Interviewer: The target is Tail terminator, from Bifidobacterium, and the sequence used here may be only one domain of it: MALTLKGSWPAPLPIVIRWLADHDMKVLTEVPENLSDSLPVVVVSLAPGGSLDVGTYTSAPSLDVDVFAADHDSLDDLTCRLTAALSTLQGAGNQYGYVDSSTLTSFSEIADDDPTVLRCTATVTLSLRPQNINI
The starting binder is a nanobody: QVQLQESGGGLVQSGGSLRLSCAASRNLDDLVNMGWYRQAPGNQRELVASITSGGYTEYVDSVKGRFTISRDIAENTVYLQMNSLNPEDTAVYYCKGDGPVDSGLEAYWGKGTQVTVSS

The two are predicted to dock like this:
């Protein structure tokens, strides 16, 4: 199948938000004021370090995924489900765009300002080509 | 610009049941998170139950086994089935929705419906 460059690179954030929400997890784009009332939750945001190769028409944007939970069992459960969901975001997509592949880094536990909240973070990098989302 | 309208509240005896409904003005598939919150007088609003567009549910411990959140996409409605009610469940119940994704996941709230459980 030959690709015709008629579209643009889709925005990565809407793709991932909808993908994760459709795969058994609560997703937000900002940490809410009452975080403890939202646990467990994934917060997704744009990250630095993405790339665009205009010679191959390939975009590789990066997103930060932060996992918040009240205890280690919930944290481990949500990170496993997040990893499983992203592992299927290959040759797949939704109304916001099609993703050739996704790569997830290892999770790193980091301290939250609220000591009763556990937090870990990773980076998702997608591989995208130009698309016409409205066809 | 999502409008949420709750219904089904009222007065019920302890041990009774109610079903709350939350009708959305747009397709439920556009709302990635839906939930029920409640607020008793003098207290902060608290999460009761939530459901995602994929059907994943969460409940506060005090209602587990008694309350069930569900949705009917064809009716654009989210439900909260409340069984074995006790006076501590008395509150104004609010429906919340988050979406749409391409609009930054704005939160939308209904106006609330009163649930009163008498002993």
């Amino acid at each position: 199948m030959a690709l015709t460059l008629k579209g643009s690179w889709p925005a990565p954030l809407p793709i991932v938000i909808r993908w994760l929400a459709d795969h058994d997890m609560k997703v937000l784009t900002e940490v809410p004021e009452n975080l403890s009332d939202s646990l467990p939750v994934v917060v997704v945001s744009l990250a630095p370090g993405g790339s665009l190769d205009v010679g191959t028409y390939t975009s590789a944007p990066s997103l930060d995924v932060d996992v918040f939970a009240a205890d280690h069992d919930s944290l481990d459960d949500l990170t496993c489900r997040l990893t499983a969901a992203l592992s299927t975001l290959q040759g797949a997509g939704n109304q916001y765009g099609y993703v050739d592949s996704s790569t997830l880094t290892s999770f790193s536990e980091i301290a939250d300002d609220d000591p009763t909240v556990l937090r870990c973070t990773a980076t998702v990098t997608l591989s995208l080509r130009p698309q016409n989302i409205n066809i | 610009q999502v409008q949420l309208q709750e219904s089904g509240g009222g007065l019920v005896q302890s041990g009774g049941s109610l079903r709350l409904s939350c009708a959305a003005s747009r397709n439920l598939d556009d709302l990635v998170n839906m939930g029920w919150y409640r607020q008793a007088p003098g207290n902060q609003r608290e999460l009761v139950a939530s459901i995602t567009s994929g059907g994943y549910t969460e409940y506060v411990d005090s209602v587990k086994g008694r309350f069930t959140i569900s949705r009917d996409i064809a009716e654009n409605t989210v439900y909260l089935q409340m069984n074995s009610l006790n006076p501590e469940d008395t509150a104004v119940y609010y429906c919340k929705g988050d979406g749409p994704v391409d609009s930054g996941l704005e939160a939308y709230w209904g106006k609330g419906t009163q649930v009163t459980v008498s002993s």

Designer: Structures and outcomes alike are computed here, with each verdict on binding drawn from how the interface of a predicted complex rates, and nothing has been measured.

Interviewer: The first design puts two substitutions into the template, meaning the best design so far: p.Thr52Asn in CDR2 and p.Val101Leu in CDR3. Is binding better after them, or not?

Designer: Not better; it's predicted to be far worse, so the template stays. Counting straight along the chain, Thr52 only grazes the target's Ala21, Met25 and Lys26, while Val101 packs against the target's Pro14, Ile17 and Tyr96. With both changed, the model no longer places the binder with confidence. Both replacements are bulkier, which may disturb the fit, but the pair can't say which one matters.

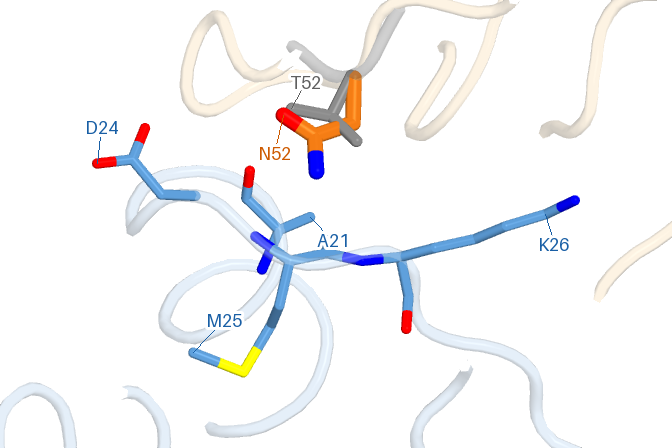
Close-up of p.Thr52Asn laid onto the earlier design's pose, with the old side chain gray, the new one orange and the target's Ala21, Asp24, Met25 and Lys26 blue. The close-ups each come from a single predicted structure, whose polar contacts are dashed; the discussion ignores those that don't recur across predictions.

Interviewer: Next is p.Asn33Lys, alone, in CDR1. Is it correct to say that this variant outperforms the template?

Designer: Incorrect; it's predicted to fall far short, and the template is unchanged. The side chain of Asn33 hydrogen-bonds to the backbone of the target's Val27. With lysine there, no reliable placement comes out, so that bond can't be counted on. A likely reason is that a long, charged chain suits this spot poorly, particularly with the target's own Lys26 next door.

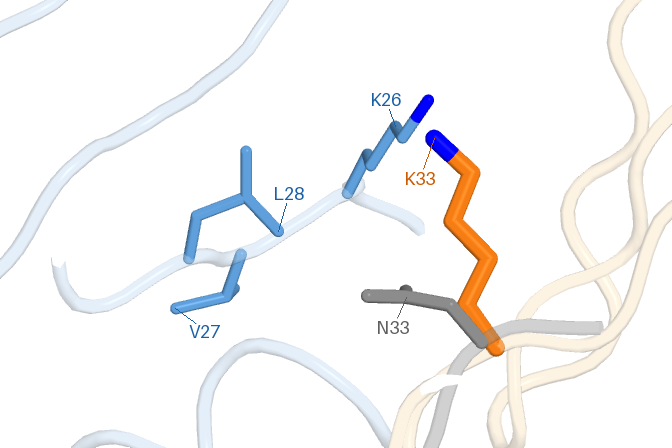
Close-up of p.Asn33Lys laid onto the earlier design's pose, beside the target's Lys26, Val27 and Leu28.

Interviewer: Then p.Thr52Asn returns, this time with p.Leu105Glu in CDR3. How do you rate the pair for affinity: positive, negative or null?

Designer: Negative, most likely, and by a wide margin in the predictions. The template stays. Leu105 packs on the target's Ile17, Leu28 and Thr29, a largely greasy patch. The variant has no dependable modelled pose. Putting a negative charge against that patch is a plausible cause, though p.Thr52Asn came along too and may share the blame.

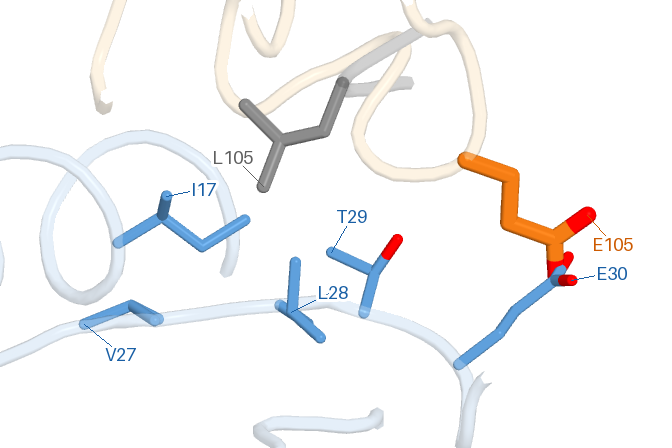
Close-up of p.Leu105Glu laid onto the earlier design's pose, facing the target's Ile17, Val27, Leu28, Thr29 and Glu30.

Interviewer: I'm planning to introduce p.Ser53Lys, in CDR2. What happens to binding?

Designer: Binding is expected to decrease, plainly though not drastically, so the template holds. Ser53 is small and hydrogen-bonds to the target's Asp22. Lysine might look attractive beside an aspartate, yet the model gives it no pose worth trusting. Perhaps the longer chain doesn't fit where serine did, and the target's positively charged Arg18 is also close.

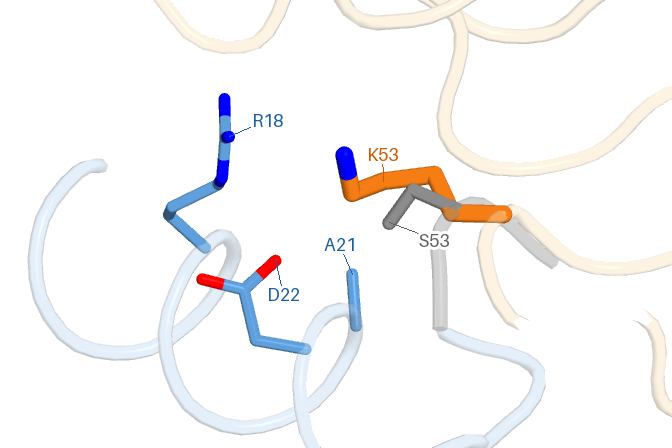
Close-up of p.Ser53Lys with the target's Arg18, Ala21 and Asp22.

Interviewer: Which direction does affinity move with p.Asn33Glu and p.Leu105Trp together?

Designer: Downward, and a long way, by prediction; the template is kept. One substitution replaces the asparagine that bonds to the backbone of the target's Val27, the other the leucine that packs on Ile17, Leu28 and Thr29. The complex is no longer modelled confidently. Glutamate brings charge and tryptophan brings bulk, and either could be the trouble. The design doesn't separate them.

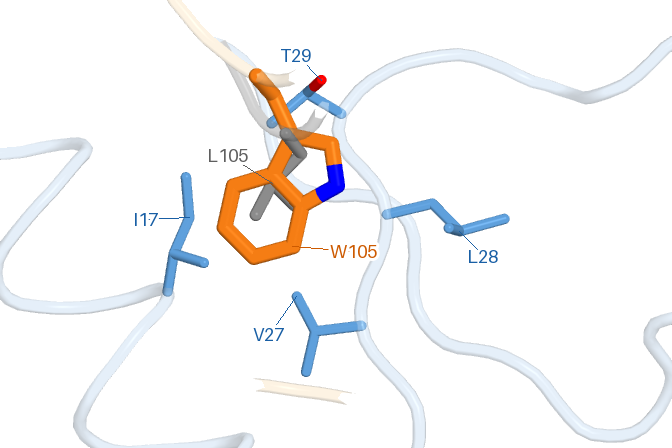
Close-up of p.Leu105Trp laid onto the earlier design's pose, with the target's Ile17, Val27, Leu28 and Thr29.

Interviewer: Now p.Glu58Gln, at the end of CDR2. Is binding better after it, or not?

Designer: Better, yes, according to the predictions, and this design becomes the template. Glu58 has only a glancing contact with the target's Pro40. Gln58 hydrogen-bonds to the side chain of Lys26 and to the backbone of Ser38, Leu39 and Pro40, and it also packs on Lys26. Around it, Ser50 gains a hydrogen bond to Lys26, while Thr52 and Tyr56 now pack on it. A neutral amide probably suits this mix of polar partners better than a carboxylate does.

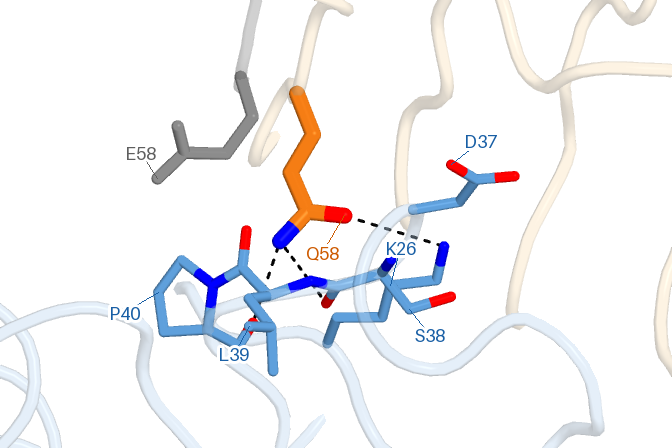
Close-up of p.Glu58Gln with the target's Lys26, Asp37, Ser38, Leu39 and Pro40.

Interviewer: Back to position 33 with p.Asn33Asp. Does this variant outperform the new template?

Designer: No; it's predicted to underperform badly, and the template stands. Aspartate is nearly the same size as asparagine, yet the confident pose is gone, and with it any assurance of the bond to the backbone of the target's Val27. Since size hardly changes, the added negative charge is the likeliest culprit.

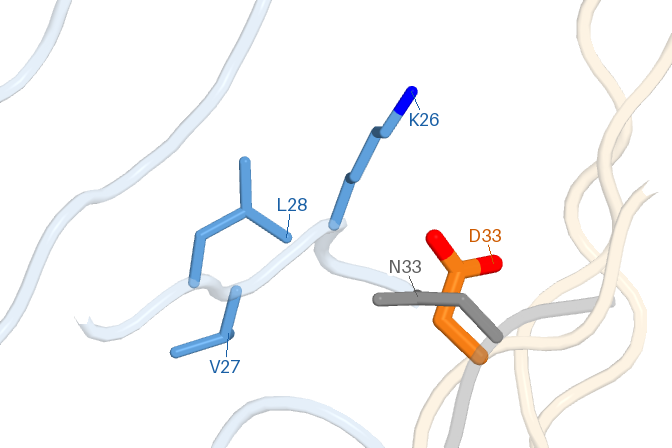
Close-up of p.Asn33Asp with the target's Lys26, Val27 and Leu28.

Interviewer: The next design combines p.Gly54Gln and p.Tyr56His, both in CDR2. Positive, negative or null?

Designer: Negative, most likely, with a large predicted loss. The template remains. Gly54 shares a backbone-to-backbone hydrogen bond with the target's Ala21, and Tyr56 packs on Asp24, Met25 and Lys26. Neither set of contacts can be relied on in the variant. One substitution adds a side chain where there was none and the other shrinks an aromatic one, so either might upset the fit.

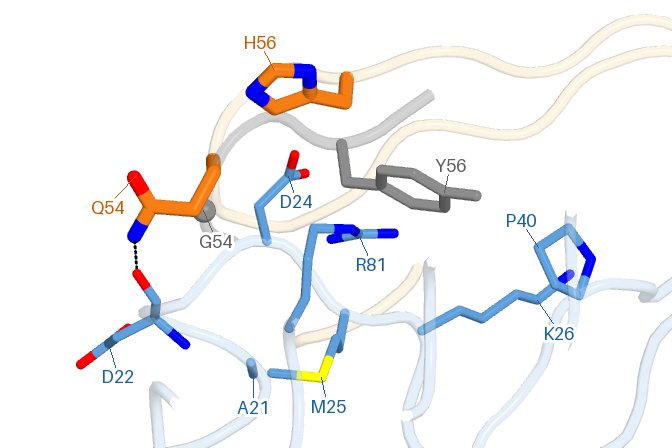
Close-up of p.Gly54Gln and p.Tyr56His, with the target's Ala21, Asp22, Asp24, Met25, Lys26, Pro40 and Arg81.

Interviewer: Suppose I introduce p.Val32Ala in CDR1 and p.Tyr56Arg in CDR2. What happens to binding?

Designer: It should drop sharply, if the predictions hold, so the template is retained. Val32 touches the target's Ala21 only lightly at this stage, whereas Tyr56 packs on Asp24, Met25 and Lys26. The variant has no secure modelled placement. Losing the tyrosine's aromatic surface may hurt, but the valine was trimmed at the same time, so that stays a guess.

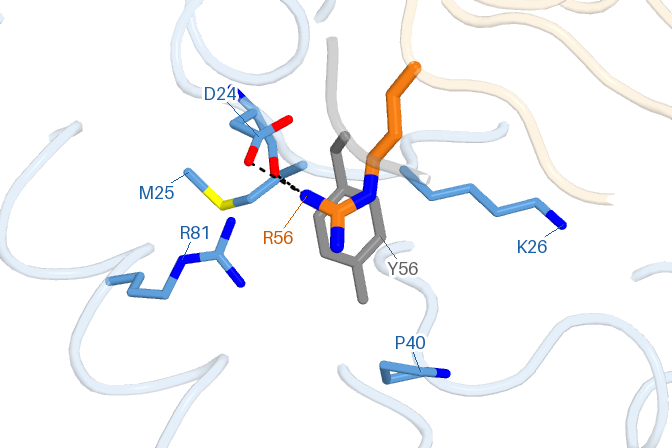
Close-up of p.Tyr56Arg with the target's Asp24, Met25, Lys26, Pro40 and Arg81.

Interviewer: Moving to CDR3, p.Ser103Thr and p.Gly104Lys go in together. Which way does affinity move?

Designer: Upward, by a large predicted step, and this design is the template from here on. Ser103 has no steady contact, while Thr103 packs on the target's Leu46, plausibly through its extra methyl group. Lys104 still only brushes Leu13 and Thr29. Elsewhere, Val32 packs on Arg18, Thr52 hydrogen-bonds to the backbone of Ala21, and Val60 packs on Asp37. In exchange, Val101 loses Pro14 and Ile17, and Asp102 loses Tyr96. The two substitutions can't be ranked from this design.

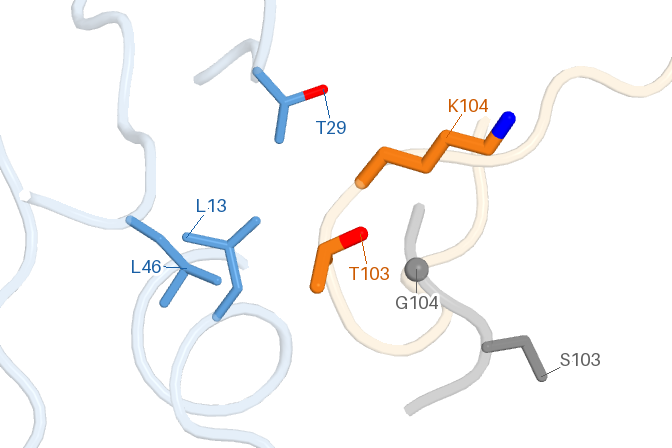
Close-up of p.Ser103Thr and p.Gly104Lys, the old binder laid onto the new pose, with the target's Leu13, Thr29 and Leu46.

Interviewer: Position 53 again, with p.Ser53Gly. Is binding better, or not?

Designer: Not better; it's predicted to be worse, and the template stays. The hydrogen bond from Ser53 to the target's Asp22 disappears, and Gly53 merely skims Ala21 and Asp22. Glycine has no side chain to make that bond, which probably accounts for the loss.

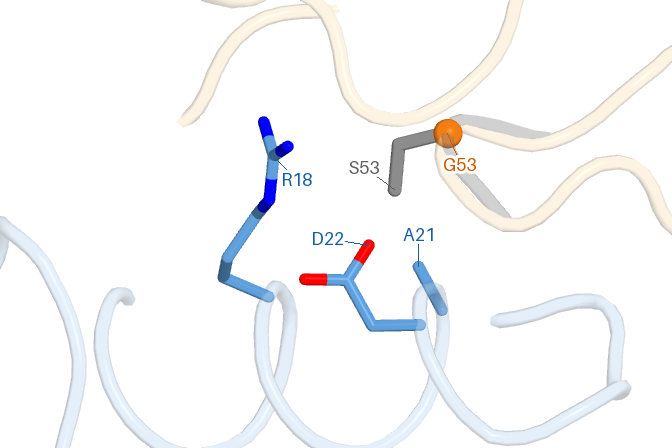
Close-up of p.Ser53Gly with the target's Arg18, Ala21 and Asp22.

Interviewer: Is it correct that p.Asn33Leu with p.Thr103Trp outperforms the template?

Designer: Incorrect; predicted performance is about on par, so the pair isn't carried forward. Leu33 gives up the bond to the backbone of the target's Val27 and packs on Lys26. Trp103 keeps Leu46 and spreads over Ala11, Pro12 and Leu13 as well. Perhaps the tryptophan's wide surface makes up for the lost polar contact, but the pair can't show that.

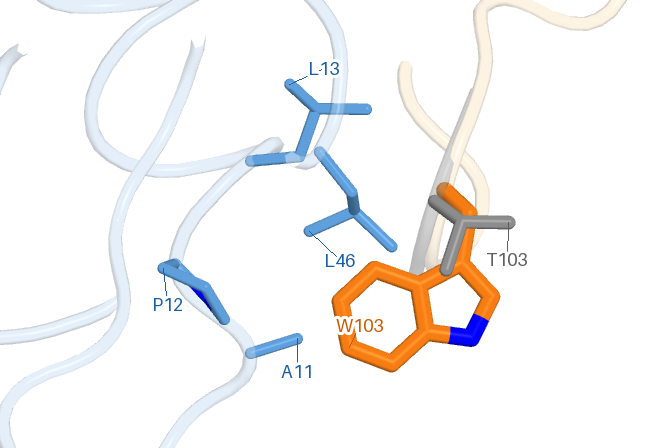
Close-up of p.Thr103Trp with the target's Ala11, Pro12, Leu13 and Leu46.

Interviewer: And p.Val32Ile with p.Gln58His: positive, negative or null?

Designer: Negative, most likely; the model puts it below the template, which stays. Ile32 still packs on the target's Ile17 and Arg18 but drops Ala21. His58 loses Lys26 and the backbone bonds to Ser38, Leu39 and Pro40, keeping only a bond to the backbone of Asp37 and packing on Ser38. Ser53 gains contact with Arg18, evidently not enough to compensate. The shrunken network at 58 is a reasonable suspect, though not an isolated one.

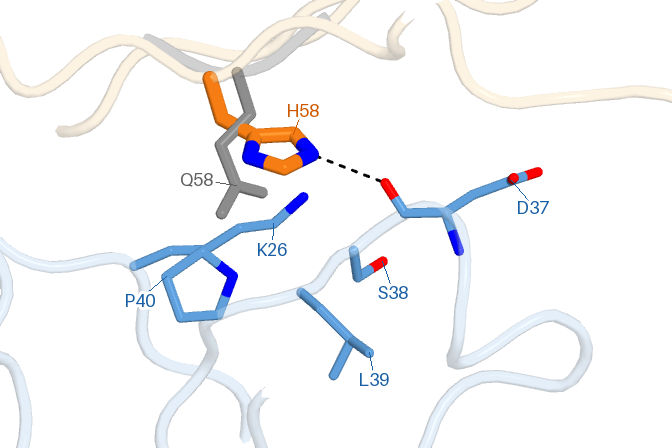
Close-up of p.Gln58His with the target's Lys26, Asp37, Ser38, Leu39 and Pro40.

Interviewer: I'm planning p.Asp29Arg in CDR1 with p.Gly99Ala in CDR3. What happens to binding?

Designer: It stays about where it is, by prediction, and the template isn't replaced. Asp29 has a salt bridge with the target's Arg18, plus a hydrogen bond to it from its own backbone. Arg29 keeps only the backbone bond, as expected when two positive charges meet. Position 99 has no steady contact either way, while Pro100 gains packing on Ile17. That gain may offset the lost salt bridge.

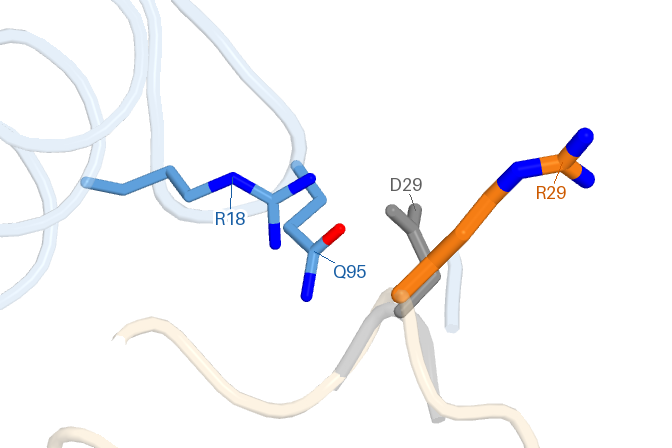
Close-up of p.Asp29Arg with the target's Arg18 and Gln95.

Interviewer: Which direction does affinity take with p.Ser53Asp?

Designer: Downward, and steeply, in the predictions; the template is unchanged. Asp53 forms a salt bridge with the target's Arg18 but sits close to Asp22, which carries the same charge. Asp29 loses its own salt bridge with Arg18, and the bonds from Thr52 and Gly54 to Ala21 vanish. Repulsion from Asp22 probably outweighs the new attraction.

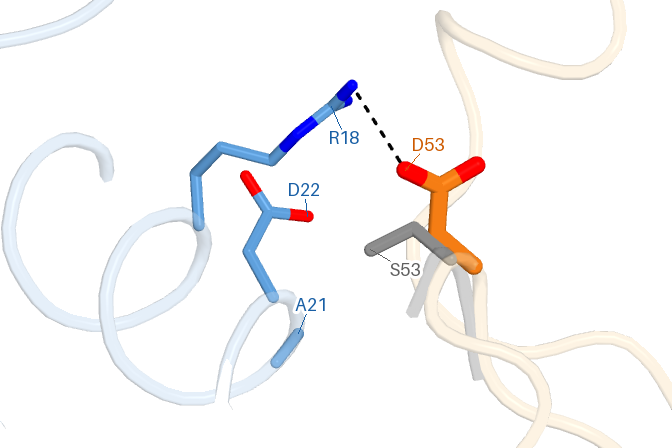
Close-up of p.Ser53Asp with the target's Arg18, Ala21 and Asp22.

Interviewer: Now p.Thr52Trp, on its own. Better or not?

Designer: Not better; far worse, the model suggests, so the template stays. Trp52 packs on the target's Lys26, Val27 and Leu28, and Ser53 and Asp29 pick up new hydrogen bonds. But the bond from Thr52 to the backbone of Ala21 goes, as do those from Asn33 to Val27 and Ser50 to Lys26, and Gln58 no longer packs on Lys26. The big ring system probably displaces its neighbors.

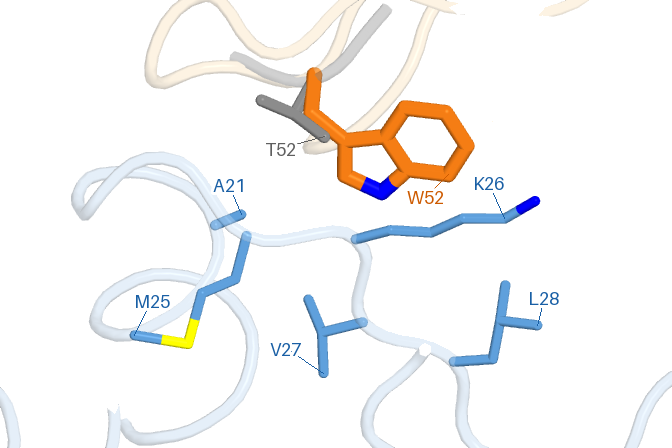
Close-up of p.Thr52Trp with the target's Ala21, Met25, Lys26, Val27 and Leu28.

Interviewer: Does p.Lys104Asn, with Thr103 left in place, outperform the template?

Designer: No; it's predicted to do far worse, and the template holds. Asn104 brushes the target's Leu13 and Thr29 just as Lys104 does, so local contacts don't explain the result. The changes lie elsewhere: Val101 regains Pro14, Ile17 and Tyr96, while Val32 loses Arg18, Thr52 loses its bond to Ala21 and Val60 loses Asp37. Lysine seems to favor the better overall placement, for reasons the contacts leave open.

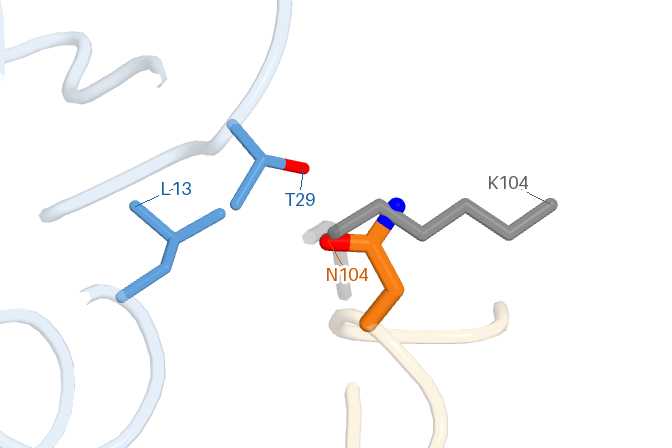
Close-up of p.Lys104Asn with the target's Leu13 and Thr29.

Interviewer: And p.Asp30Asn, in CDR1: positive, negative or null?

Designer: Null, most likely; predicted affinity is about the same, and the template is kept. Both residues lightly touch the target's Gln95 and Tyr96, and Ser53 gains packing on Arg18. With so slight a contact, removing the charge would be expected to matter little.

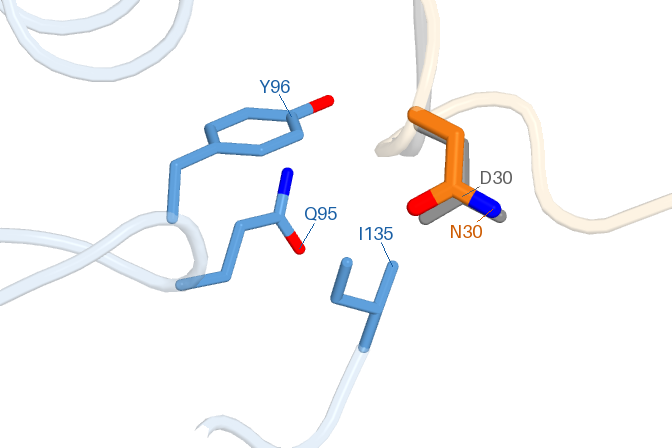
Close-up of p.Asp30Asn with the target's Gln95, Tyr96 and Ile135.

Interviewer: Which design ends up best?

Designer: The one carrying p.Glu58Gln, p.Ser103Thr and p.Gly104Lys, predicted to bind far better than the start: QVQLQESGGGLVQSGGSLRLSCAASRNLDDLVNMGWYRQAPGNQRELVASITSGGYTQYVDSVKGRFTISRDIAENTVYLQMNSLNPEDTAVYYCKGDGPVDTKLEAYWGKGTQVTVSS

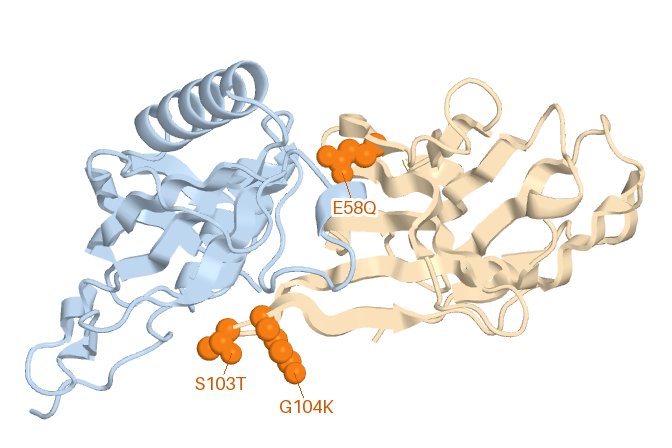
The whole final complex, target pale blue and binder pale orange, with the side chains that differ from the start as orange spheres.

Interviewer: So what does this target want from a binder?

Designer: The predictions favor small, neutral polar side chains in the middle of the interface. Serine at 53 suits Asp22: lysine, glycine and aspartate all do worse, aspartate worst. Threonine at 52 reaches the backbone of Ala21, and tryptophan there is costly. Asparagine at 33 reaches the backbone of Val27; lysine and aspartate each fail alone, so charge is best avoided, while leucine is tolerated at least alongside Trp103.

At 58, a neutral amide that can bridge Lys26 and the backbone of Ser38 to Pro40 beats glutamate. Histidine looks poorer, though it was tried only with a change at 32.

At 103, threonine or a larger side chain can cover Leu46, and lysine at 104 is worth keeping over asparagine even though its contacts don't say why. Leucine at 105 fits the patch of Ile17, Leu28 and Thr29, and Tyr56 covers Asp24 to Lys26. Keeping both, along with Gly54 and Val32, is the cautious choice, since their replacements were tried only in pairs. Positions 29 and 30 look more forgiving. Above all, avoid extra negative charge near Asp22, and don't count new contacts as gains until you see which old ones they cost.